# A minibinder against a Borreliaceae integrase family protein

A tyrosine on one of the target's helices marked this site, with two phenylalanines of the starting binder resting against it. The target was an integrase family protein from Borreliaceae, possibly a single domain of it, and the binder was an 84-residue miniprotein.

Target sequence: MKSTKKPTNKYQHKLIVLISTLNYMNLNLEQYTQSDILYYFNNNMKRNGQKPVKLKTLQSYLYKLKKEFKITINYHRHLGVNMGTEIYYELKYPKKECYSIINKLFRDKKANRHKNRVNEYLKKNL

Starting binder: MTEEERRERARAEAREKLAEFVEEYGIDEAAARAAERFFEDLMREAERHPRRRPGGGRPVFDEAFVLFQFDVYLDLLALRLEER

The two are predicted to dock like this:
């Protein structure tokens, strides 16, 4: 039994693309909405051979960047006179450091799964 | 600065990014040429579909956006190489 296609961690890849997208937009755009984030994110997803996501899915990723990975800070900014308020997502660290944080967490999660399998094996063979 | 000059600067920056990537990750010639083709496709798309820059105005060649797309490509490639 031999896999000719290595499983891709699409969730990790999507987080990398999202971080890059936020970095670009924060440096280059005066104003943006979540719909703009979705547009740029999906543009890069398509260019890299992946299917676009829906807004609700993107919102889930944004929530996780703040809550689980703790690499974004949310703040509210007015879009202009009578334009209302929109949420903005500032990266707490430079882009490459954000990548390192994400990648380390995924490596640690993989290592913990292996450790747990070994521990379960040892318990069964006592 | 003219659009042609901005295009040439974008190409020079992309070549530099790729050269640094090749040195760091040791990718083979086929992978490097694939990255070059990806970048040239980005340039071709940007020339056919100019984008509105921040602050409004008429659509122009957006080298920052093209380089952003190339950065994403390289960042994902690096991740795949680190996964083995």

That tyrosine was the target's Tyr24. The binder's third helix ran from there across Asn44 to His13 and Gln12 of the target, while its second helix met the target's Arg47. Each variant was made from the reference, meaning the best design so far, and compared with it. All structures and changes in binding were computational predictions, and none was confirmed by measurement.

## The third helix and its surroundings

The first variant combined Ala64 to Tyr, Asp75 to Phe and Arg80 to Thr. Ala64 and Arg80 had only grazed the target, whereas Asp75 had formed a salt bridge with its Lys95 and a hydrogen bond with its Tyr99. Relative to the reference, the variant was predicted to bind far worse. No reliable pose emerged. Losing the aspartate's polar pairings was a plausible cause, though the mutations could not be separated.

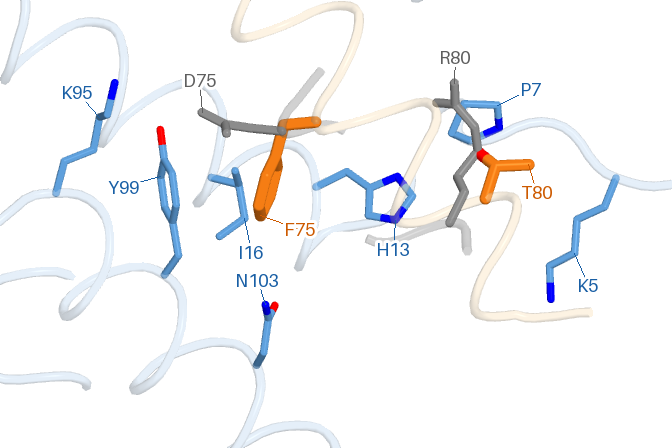
Asp75 to Phe and Arg80 to Thr near the target's His13, Lys95 and Tyr99, with old side chains gray, new ones orange and target residues blue. Only one of the repeated predictions is pictured each time, with dashes for its possible hydrogen bonds; the text goes by what most predictions agree on, which may be fewer bonds.

Next came Phe68 to Tyr, Leu76 to Gln and Leu79 to Gln. Phe68 had lain against the target's Ser20, Thr21, Tyr24 and Asn44, and the leucines had together covered Gln12, His13, Ile16, Val17 and Asn48. These mutations yielded a looser binder in the model. All three new residues made hydrogen bonds, but the packing on the target's Ile16 and Val17 was gone. Polar contacts apparently made a poor substitute for that hydrophobic cover.

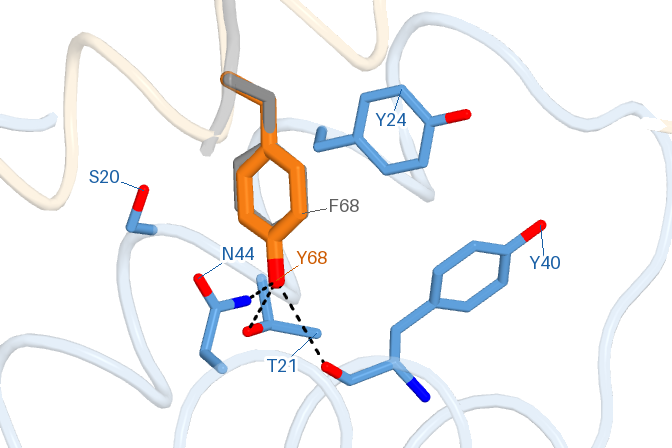
Phe68 to Tyr beside the target's Ser20, Thr21, Tyr24, Tyr40 and Asn44.

Glu45 to Arg, Pro54 to Ser and Phe68 to Leu altered a salt bridge to the target's Arg47, a loop contact with its Leu29 and the ring beside its Tyr24. Together they were expected to lower affinity sharply. The pose shifted, Arg45 faced the like charges of the target's Lys46 and Arg47, Ser54 hardly made contact, and Leu68 reached only Ser20 and Tyr24. Repulsion and lost packing may both have contributed.

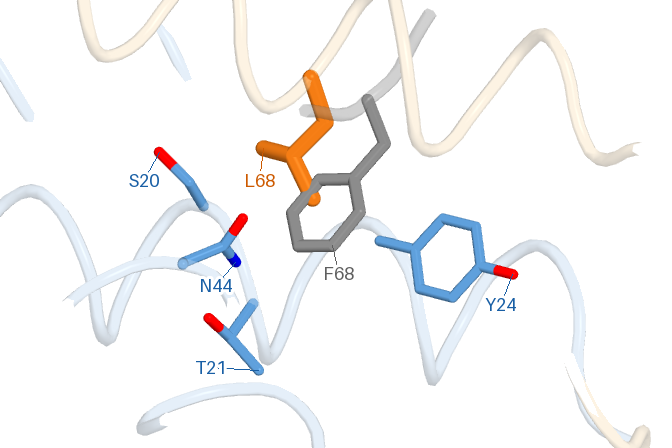
Phe68 to Leu with the target's Ser20, Thr21, Tyr24 and Asn44.

Another variant carried Ala64 to Arg, Leu79 to Val and Glu83 to Asn. Of the old residues, only Leu79 had made substantial contact, with the target's Gln12 and His13. This design was predicted to bind better and became the reference. Arg64 hydrogen-bonded to the target's Asn28, Val79 added Ile16 to its packing, and Asn83 bonded to Gln12 and, through the backbone, Lys110. The binder's unchanged Glu82 also engaged the target's Asn103 and Arg107. The helix end seemed better seated, but no single mutation could take the credit.

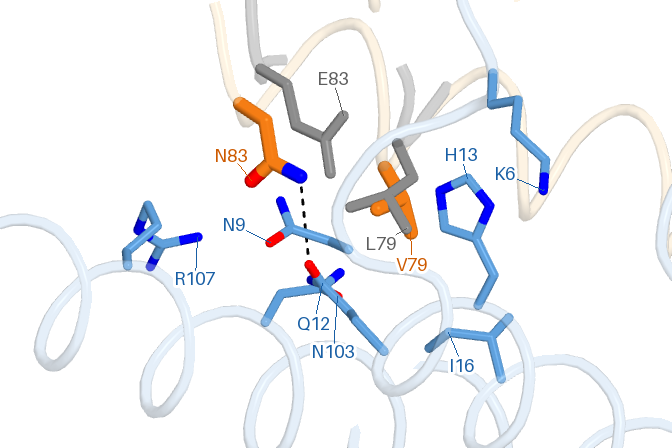
Leu79 to Val and Glu83 to Asn near the target's Gln12, His13 and Ile16.

## Around the target's Arg47 and Asn48

Leu42 to Phe enlarged a binder residue that had leaned on the target's Arg47. The prediction was for much looser binding. The ring still met Arg47, but the binder's Phe38 lost that contact and its Arg51 came close to the same positive charge. The extra bulk probably disturbed the neighboring side chains.

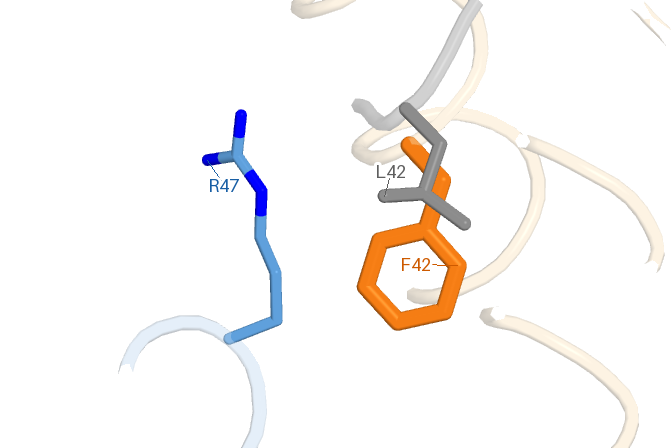
Leu42 to Phe against the target's Arg47.

Tyr73 to Ile changed a residue that had only brushed the target's Asn48. It was expected to lower affinity greatly. Isoleucine made equally little contact, so the local interface did not explain the result. Contacts with the target's Arg47 and Arg107 were lost elsewhere, hinting that the tyrosine supported the binder's own structure.

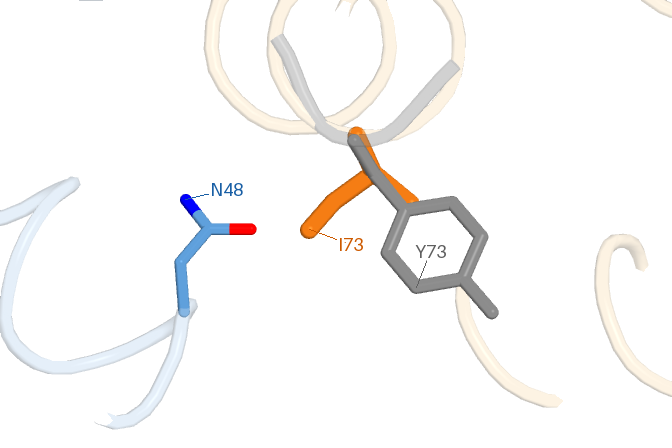
Tyr73 to Ile near the target's Asn48.

Leu42 to Tyr put a different ring in place of the leucine on the target's Arg47. Relative to the reference, it was predicted to bind worse, though less severely than phenylalanine. Tyr42 kept the contact, but the binder's Pro54 left the target's Leu29 and its Phe65 left Tyr24. Again, a ring here seemed to unsettle packing farther away.

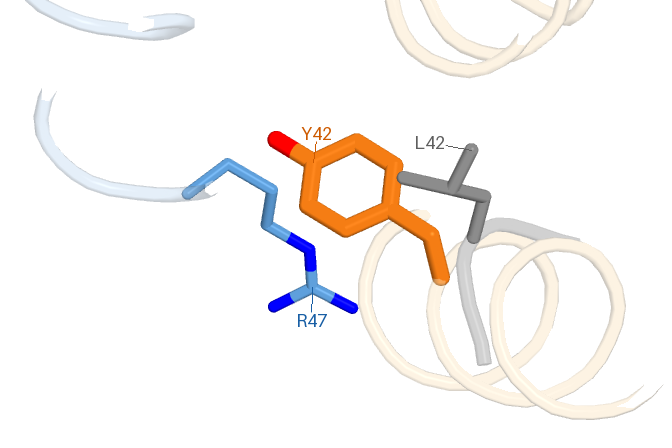
Leu42 to Tyr against the target's Arg47.

## Along the third helix to its tip

Glu24 to Tyr, Asp62 to Phe and Asn83 to Asp were made together. The binder's Glu24 had paired with the target's Lys96, Asp62 had skimmed the target's Tyr24, and Asn83 had bonded to Gln12 and Lys110. The modelled result was a looser binder. Neither new ring found a firm partner, and Asp83 lost the asparagine's bonds, so polar contacts had apparently been surrendered for nothing.

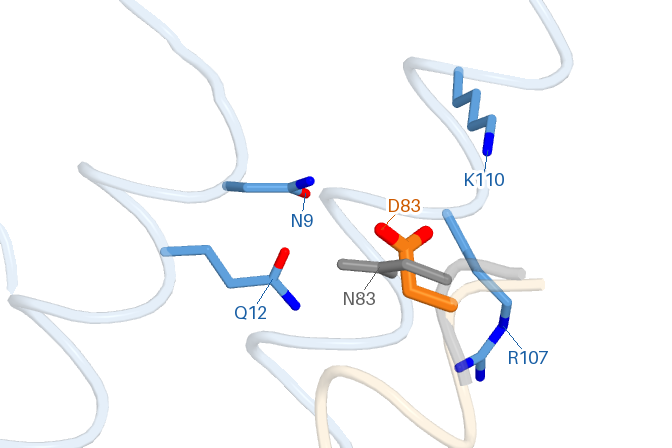
Asn83 to Asp near the target's Asn9, Gln12, Arg107 and Lys110.

Val72 to Tyr replaced a small side chain nestled against the target's Val17 and Asn44. It was expected to weaken binding drastically. The complex could not be modelled with confidence, probably because the middle of the interface had no room for a ring.

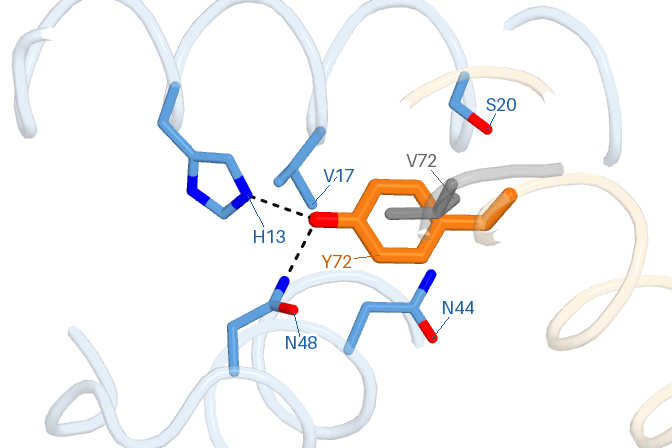
Val72 to Tyr among the target's His13, Val17, Ser20, Asn44 and Asn48.

The next variant joined Phe38 to Trp, Val79 to Gln and Glu82 to Arg. Phe38 had touched the target's Arg47, Val79 the patch around its Ile16, and Glu82 its Asn103 and Arg107. Predicted binding was about the same, and the reference was retained. Trp38 stayed on Arg47, Gln79 kept Ile16 and bonded to Asn103, and Arg82 lost the salt bridge. Either the changes were all mild or their effects cancelled.

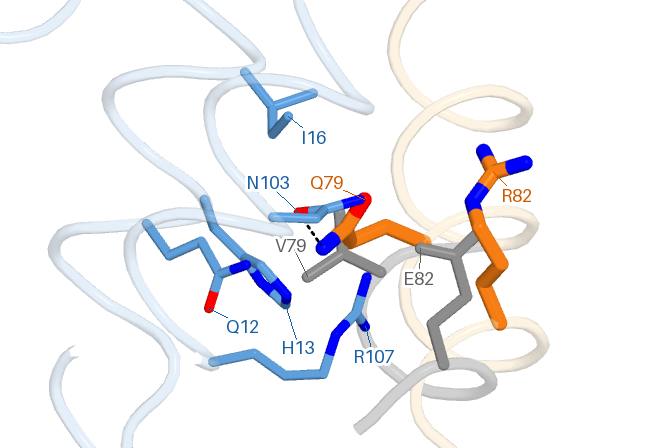
Val79 to Gln and Glu82 to Arg near the target's Ile16, Asn103 and Arg107.

Glu82 to Tyr, made alone, replaced the carboxylate that had bonded to the target's Asn103 and Arg107. It yielded a tighter binder in the prediction and was carried forward. The tyrosine packed on both residues and hydrogen-bonded to Arg107, including through the backbone. A broad ring against those side chains was probably worth more than a salt bridge at the edge of the site.

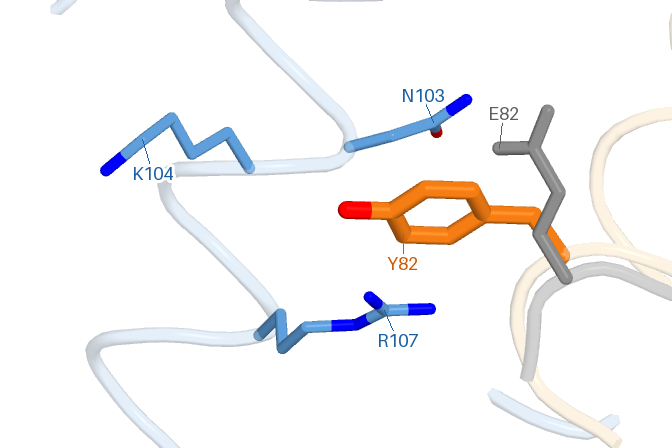
Glu82 to Tyr beside the target's Asn103, Lys104 and Arg107.

## The Tyr24 patch and its neighbors

Phe68 to Trp enlarged the ring that by then lay on the target's Thr21, Tyr24, Tyr40 and Asn44. It was expected to raise affinity, and this variant became the reference. Tryptophan kept those contacts, packed on Ser20 and hydrogen-bonded to that serine's side chain and backbone. The indole seemed to suit a patch that was partly aromatic and partly polar, offering both a wide face and an NH donor.

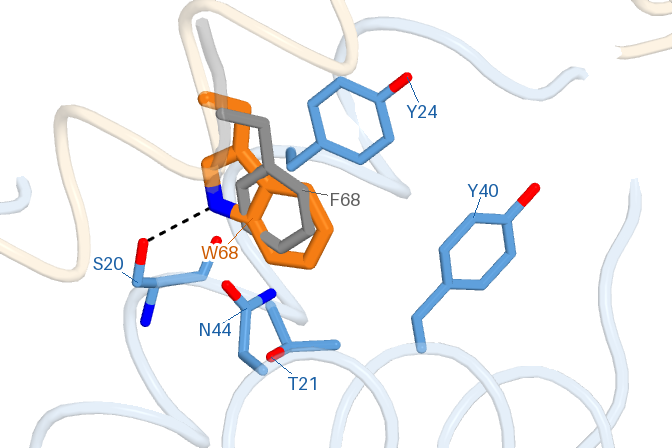
Phe68 to Trp among the target's Ser20, Thr21, Tyr24, Tyr40 and Asn44.

Phe65 to Tyr was then combined with two reversions, Trp68 to Phe and Tyr82 to Glu. Phe65 had rested on the target's Tyr24 and Tyr40, Trp68 had bonded to Ser20, and Tyr82 had covered Asn103 and Arg107. The variant was predicted to bind worse than the reference. Tyr65 bonded to the target's Asn43, but the binder's Gln69 lost that partner. The Ser20 bonds and Arg107 packing also disappeared, so the reversions could well have explained the decline.

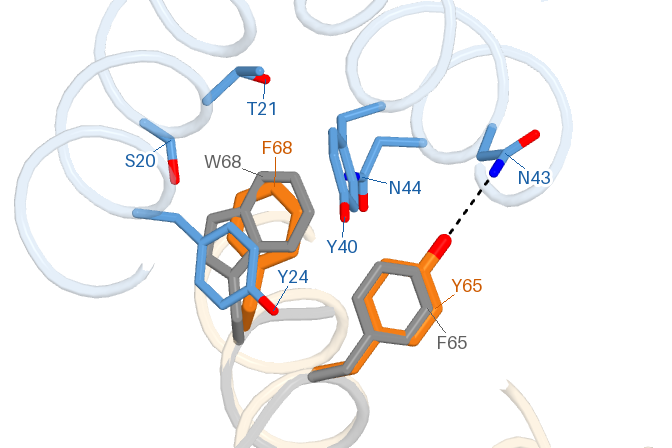
Trp68 to Phe and Phe65 to Tyr near the target's Ser20, Tyr24, Tyr40 and Asn43.

Phe38 to Asn removed a ring from the target's Arg47. The modelled binder was roughly equivalent to the reference and was not adopted. Asparagine scarcely reached the arginine, suggesting that this contact contributed little, in keeping with the earlier tolerance of tryptophan.

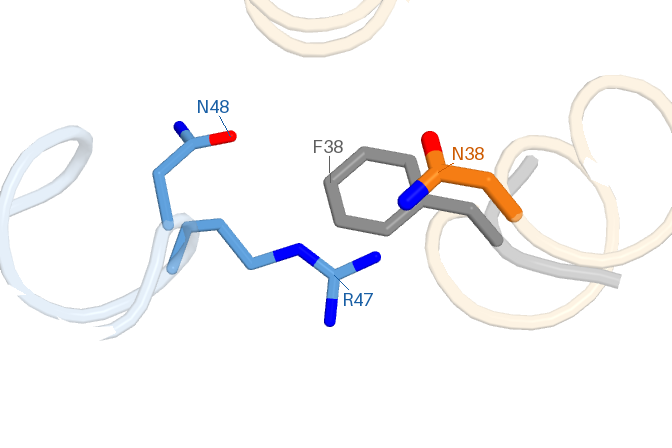
Phe38 to Asn near the target's Arg47 and Asn48.

Gln69 to Tyr replaced an amide that had hydrogen-bonded to the target's Asn43. It was expected to lower affinity. The ring lay on the target's Asn44 and Arg47 instead, and the binder's Val72 lost touch with Val17. The new packing apparently did not repay those losses.

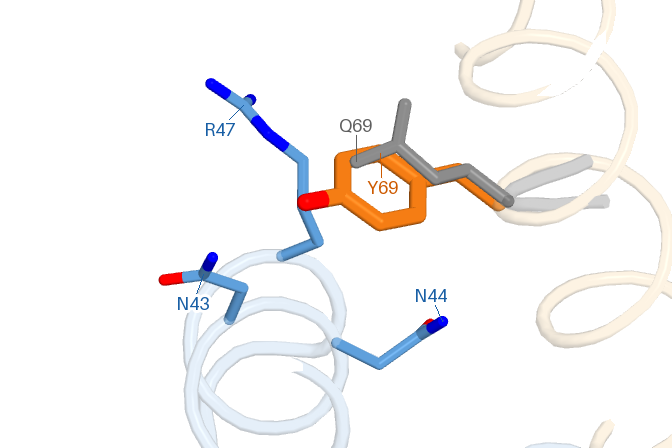
Gln69 to Tyr beside the target's Asn43, Asn44 and Arg47.

Val72 to Trp returned to the position against the target's Val17 and Asn44. Relative to the reference, binding was predicted to be far worse. The indole reached His13, Ile16, Val17 and Ser20, but the pose moved, pulling the binder's Phe65 off Tyr24 and breaking Trp68's bond to the Ser20 backbone. Like tyrosine, it was probably too large.

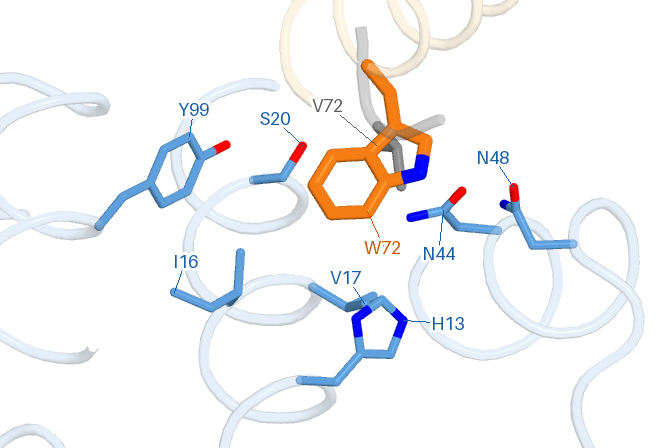
Val72 to Trp near the target's His13, Ile16, Val17, Ser20 and Asn44.

Phe65 to Tyr and Trp68 to Phe recurred, now with Asn83 to Gln. The old rings had shared the target's Tyr24 and Tyr40, Trp68 had bonded to Ser20, and Asn83 to Gln12. The combination yielded a much looser binder in the model. Gln83 kept its partner and Tyr65 again took Asn43 from the binder's Gln69, while the Ser20 bonds vanished and the binder's Arg80 left His13. These changes did not clearly explain so large a drop.

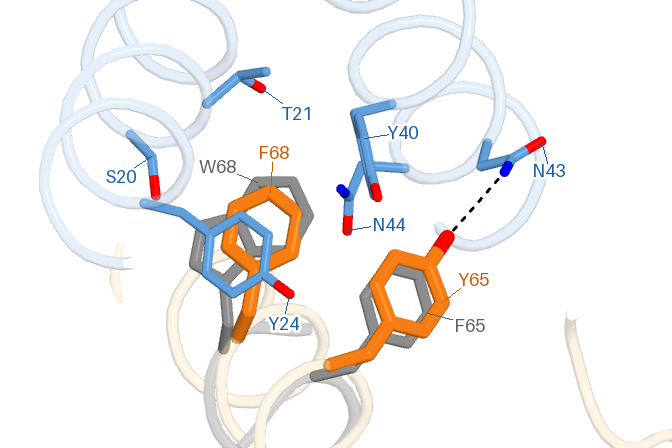
Trp68 to Phe and Phe65 to Tyr with the target's Ser20, Thr21, Tyr24, Tyr40 and Asn43.

Arg64 to Ala, Trp68 to Gln and Asn83 to Glu followed. Arg64 by then only grazed the target's Tyr24 and Asn28, while Trp68 spanned the patch from Ser20 to Asn44 and Asn83 held Gln12. The mutations were expected to lower affinity steeply. Gln68 bonded to Ser20 and Asn44 but packed only on Tyr24, Ala64 remained marginal, and Glu83 lost the Gln12 bond. Both binder valines, 72 and 79, also lost packing. Hydrogen bonding at position 68 seemed insufficient without the ring, though this was not tested alone.

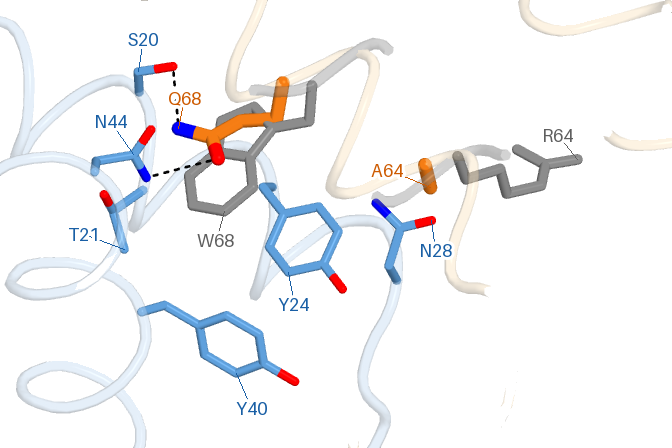
Trp68 to Gln and Arg64 to Ala near the target's Ser20, Tyr24, Asn28 and Asn44.

## The Lys95 and Tyr99 flank

Leu42 to His, Asp71 to Glu and Asp75 to Asn were introduced together. Leu42 and Asp71 now sat at the fringes of the target's Arg47 and Lys95, respectively, while Asp75 paired with Lys95 and Tyr99. The variant was predicted to bind far worse. Glu71 took over the salt bridge, Asn75 kept the Tyr99 bond, and His42 lay on Arg47, but packing by the binder's valines on Val17 and Ile16 was lost. Either the relocated charge or another ring at position 42 could have been responsible.

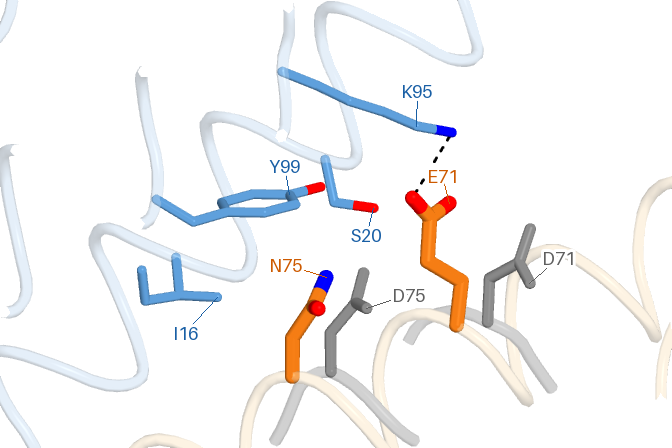
Asp75 to Asn and Asp71 to Glu near the target's Ile16, Lys95 and Tyr99.

## The interface as a whole

The best design was the reference established by Phe68 to Trp, which also carried Ala64 to Arg, Leu79 to Val, Glu82 to Tyr and Glu83 to Asn. It had a confidently modelled interface and was predicted to bind far better than the starting binder.

Final binder: MTEEERRERARAEAREKLAEFVEEYGIDEAAARAAERFFEDLMREAERHPRRRPGGGRPVFDERFVLWQFDVYLDLLAVRLYNR

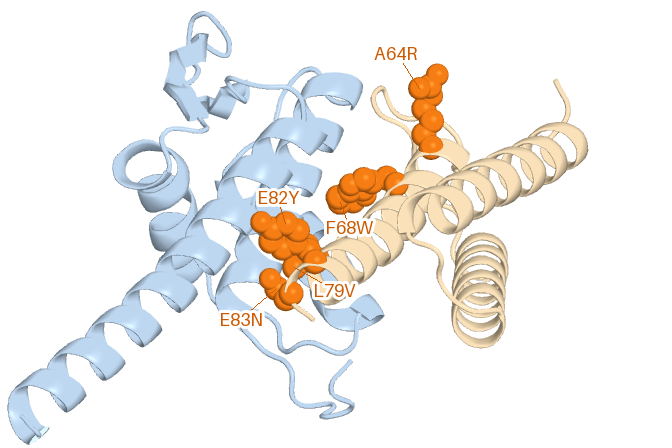
The final complex, with the target pale blue, the binder pale orange and side chains that differ from the start shown as orange spheres.

The predictions favored an interface carried by the binder's third helix. Tryptophan at 68, against the target's Ser20, Tyr24 and Tyr40, and tyrosine at 82, against its Asn103 and Arg107, each helped as a single mutation by apparently combining packing with hydrogen bonding. Between them, the models favored a small valine at 72 and aliphatic residues at 76 and 79 over the target's His13, Ile16 and Val17. Gln69 suited the target's Asn43. Phe65 on Tyr24, Asp75 on Lys95 and Tyr99, Asn83 on Gln12 and Glu45 beside Arg47 also looked worth keeping, though they were changed only in combinations.

Binder position 38 was tolerant. The predictions argued against rings at 42, 69 and 72, against isoleucine in place of Tyr73 despite its slight contact, and, less certainly, against positive charge facing the target's Arg47 or hydrogen bonds gained at the cost of central hydrophobic packing.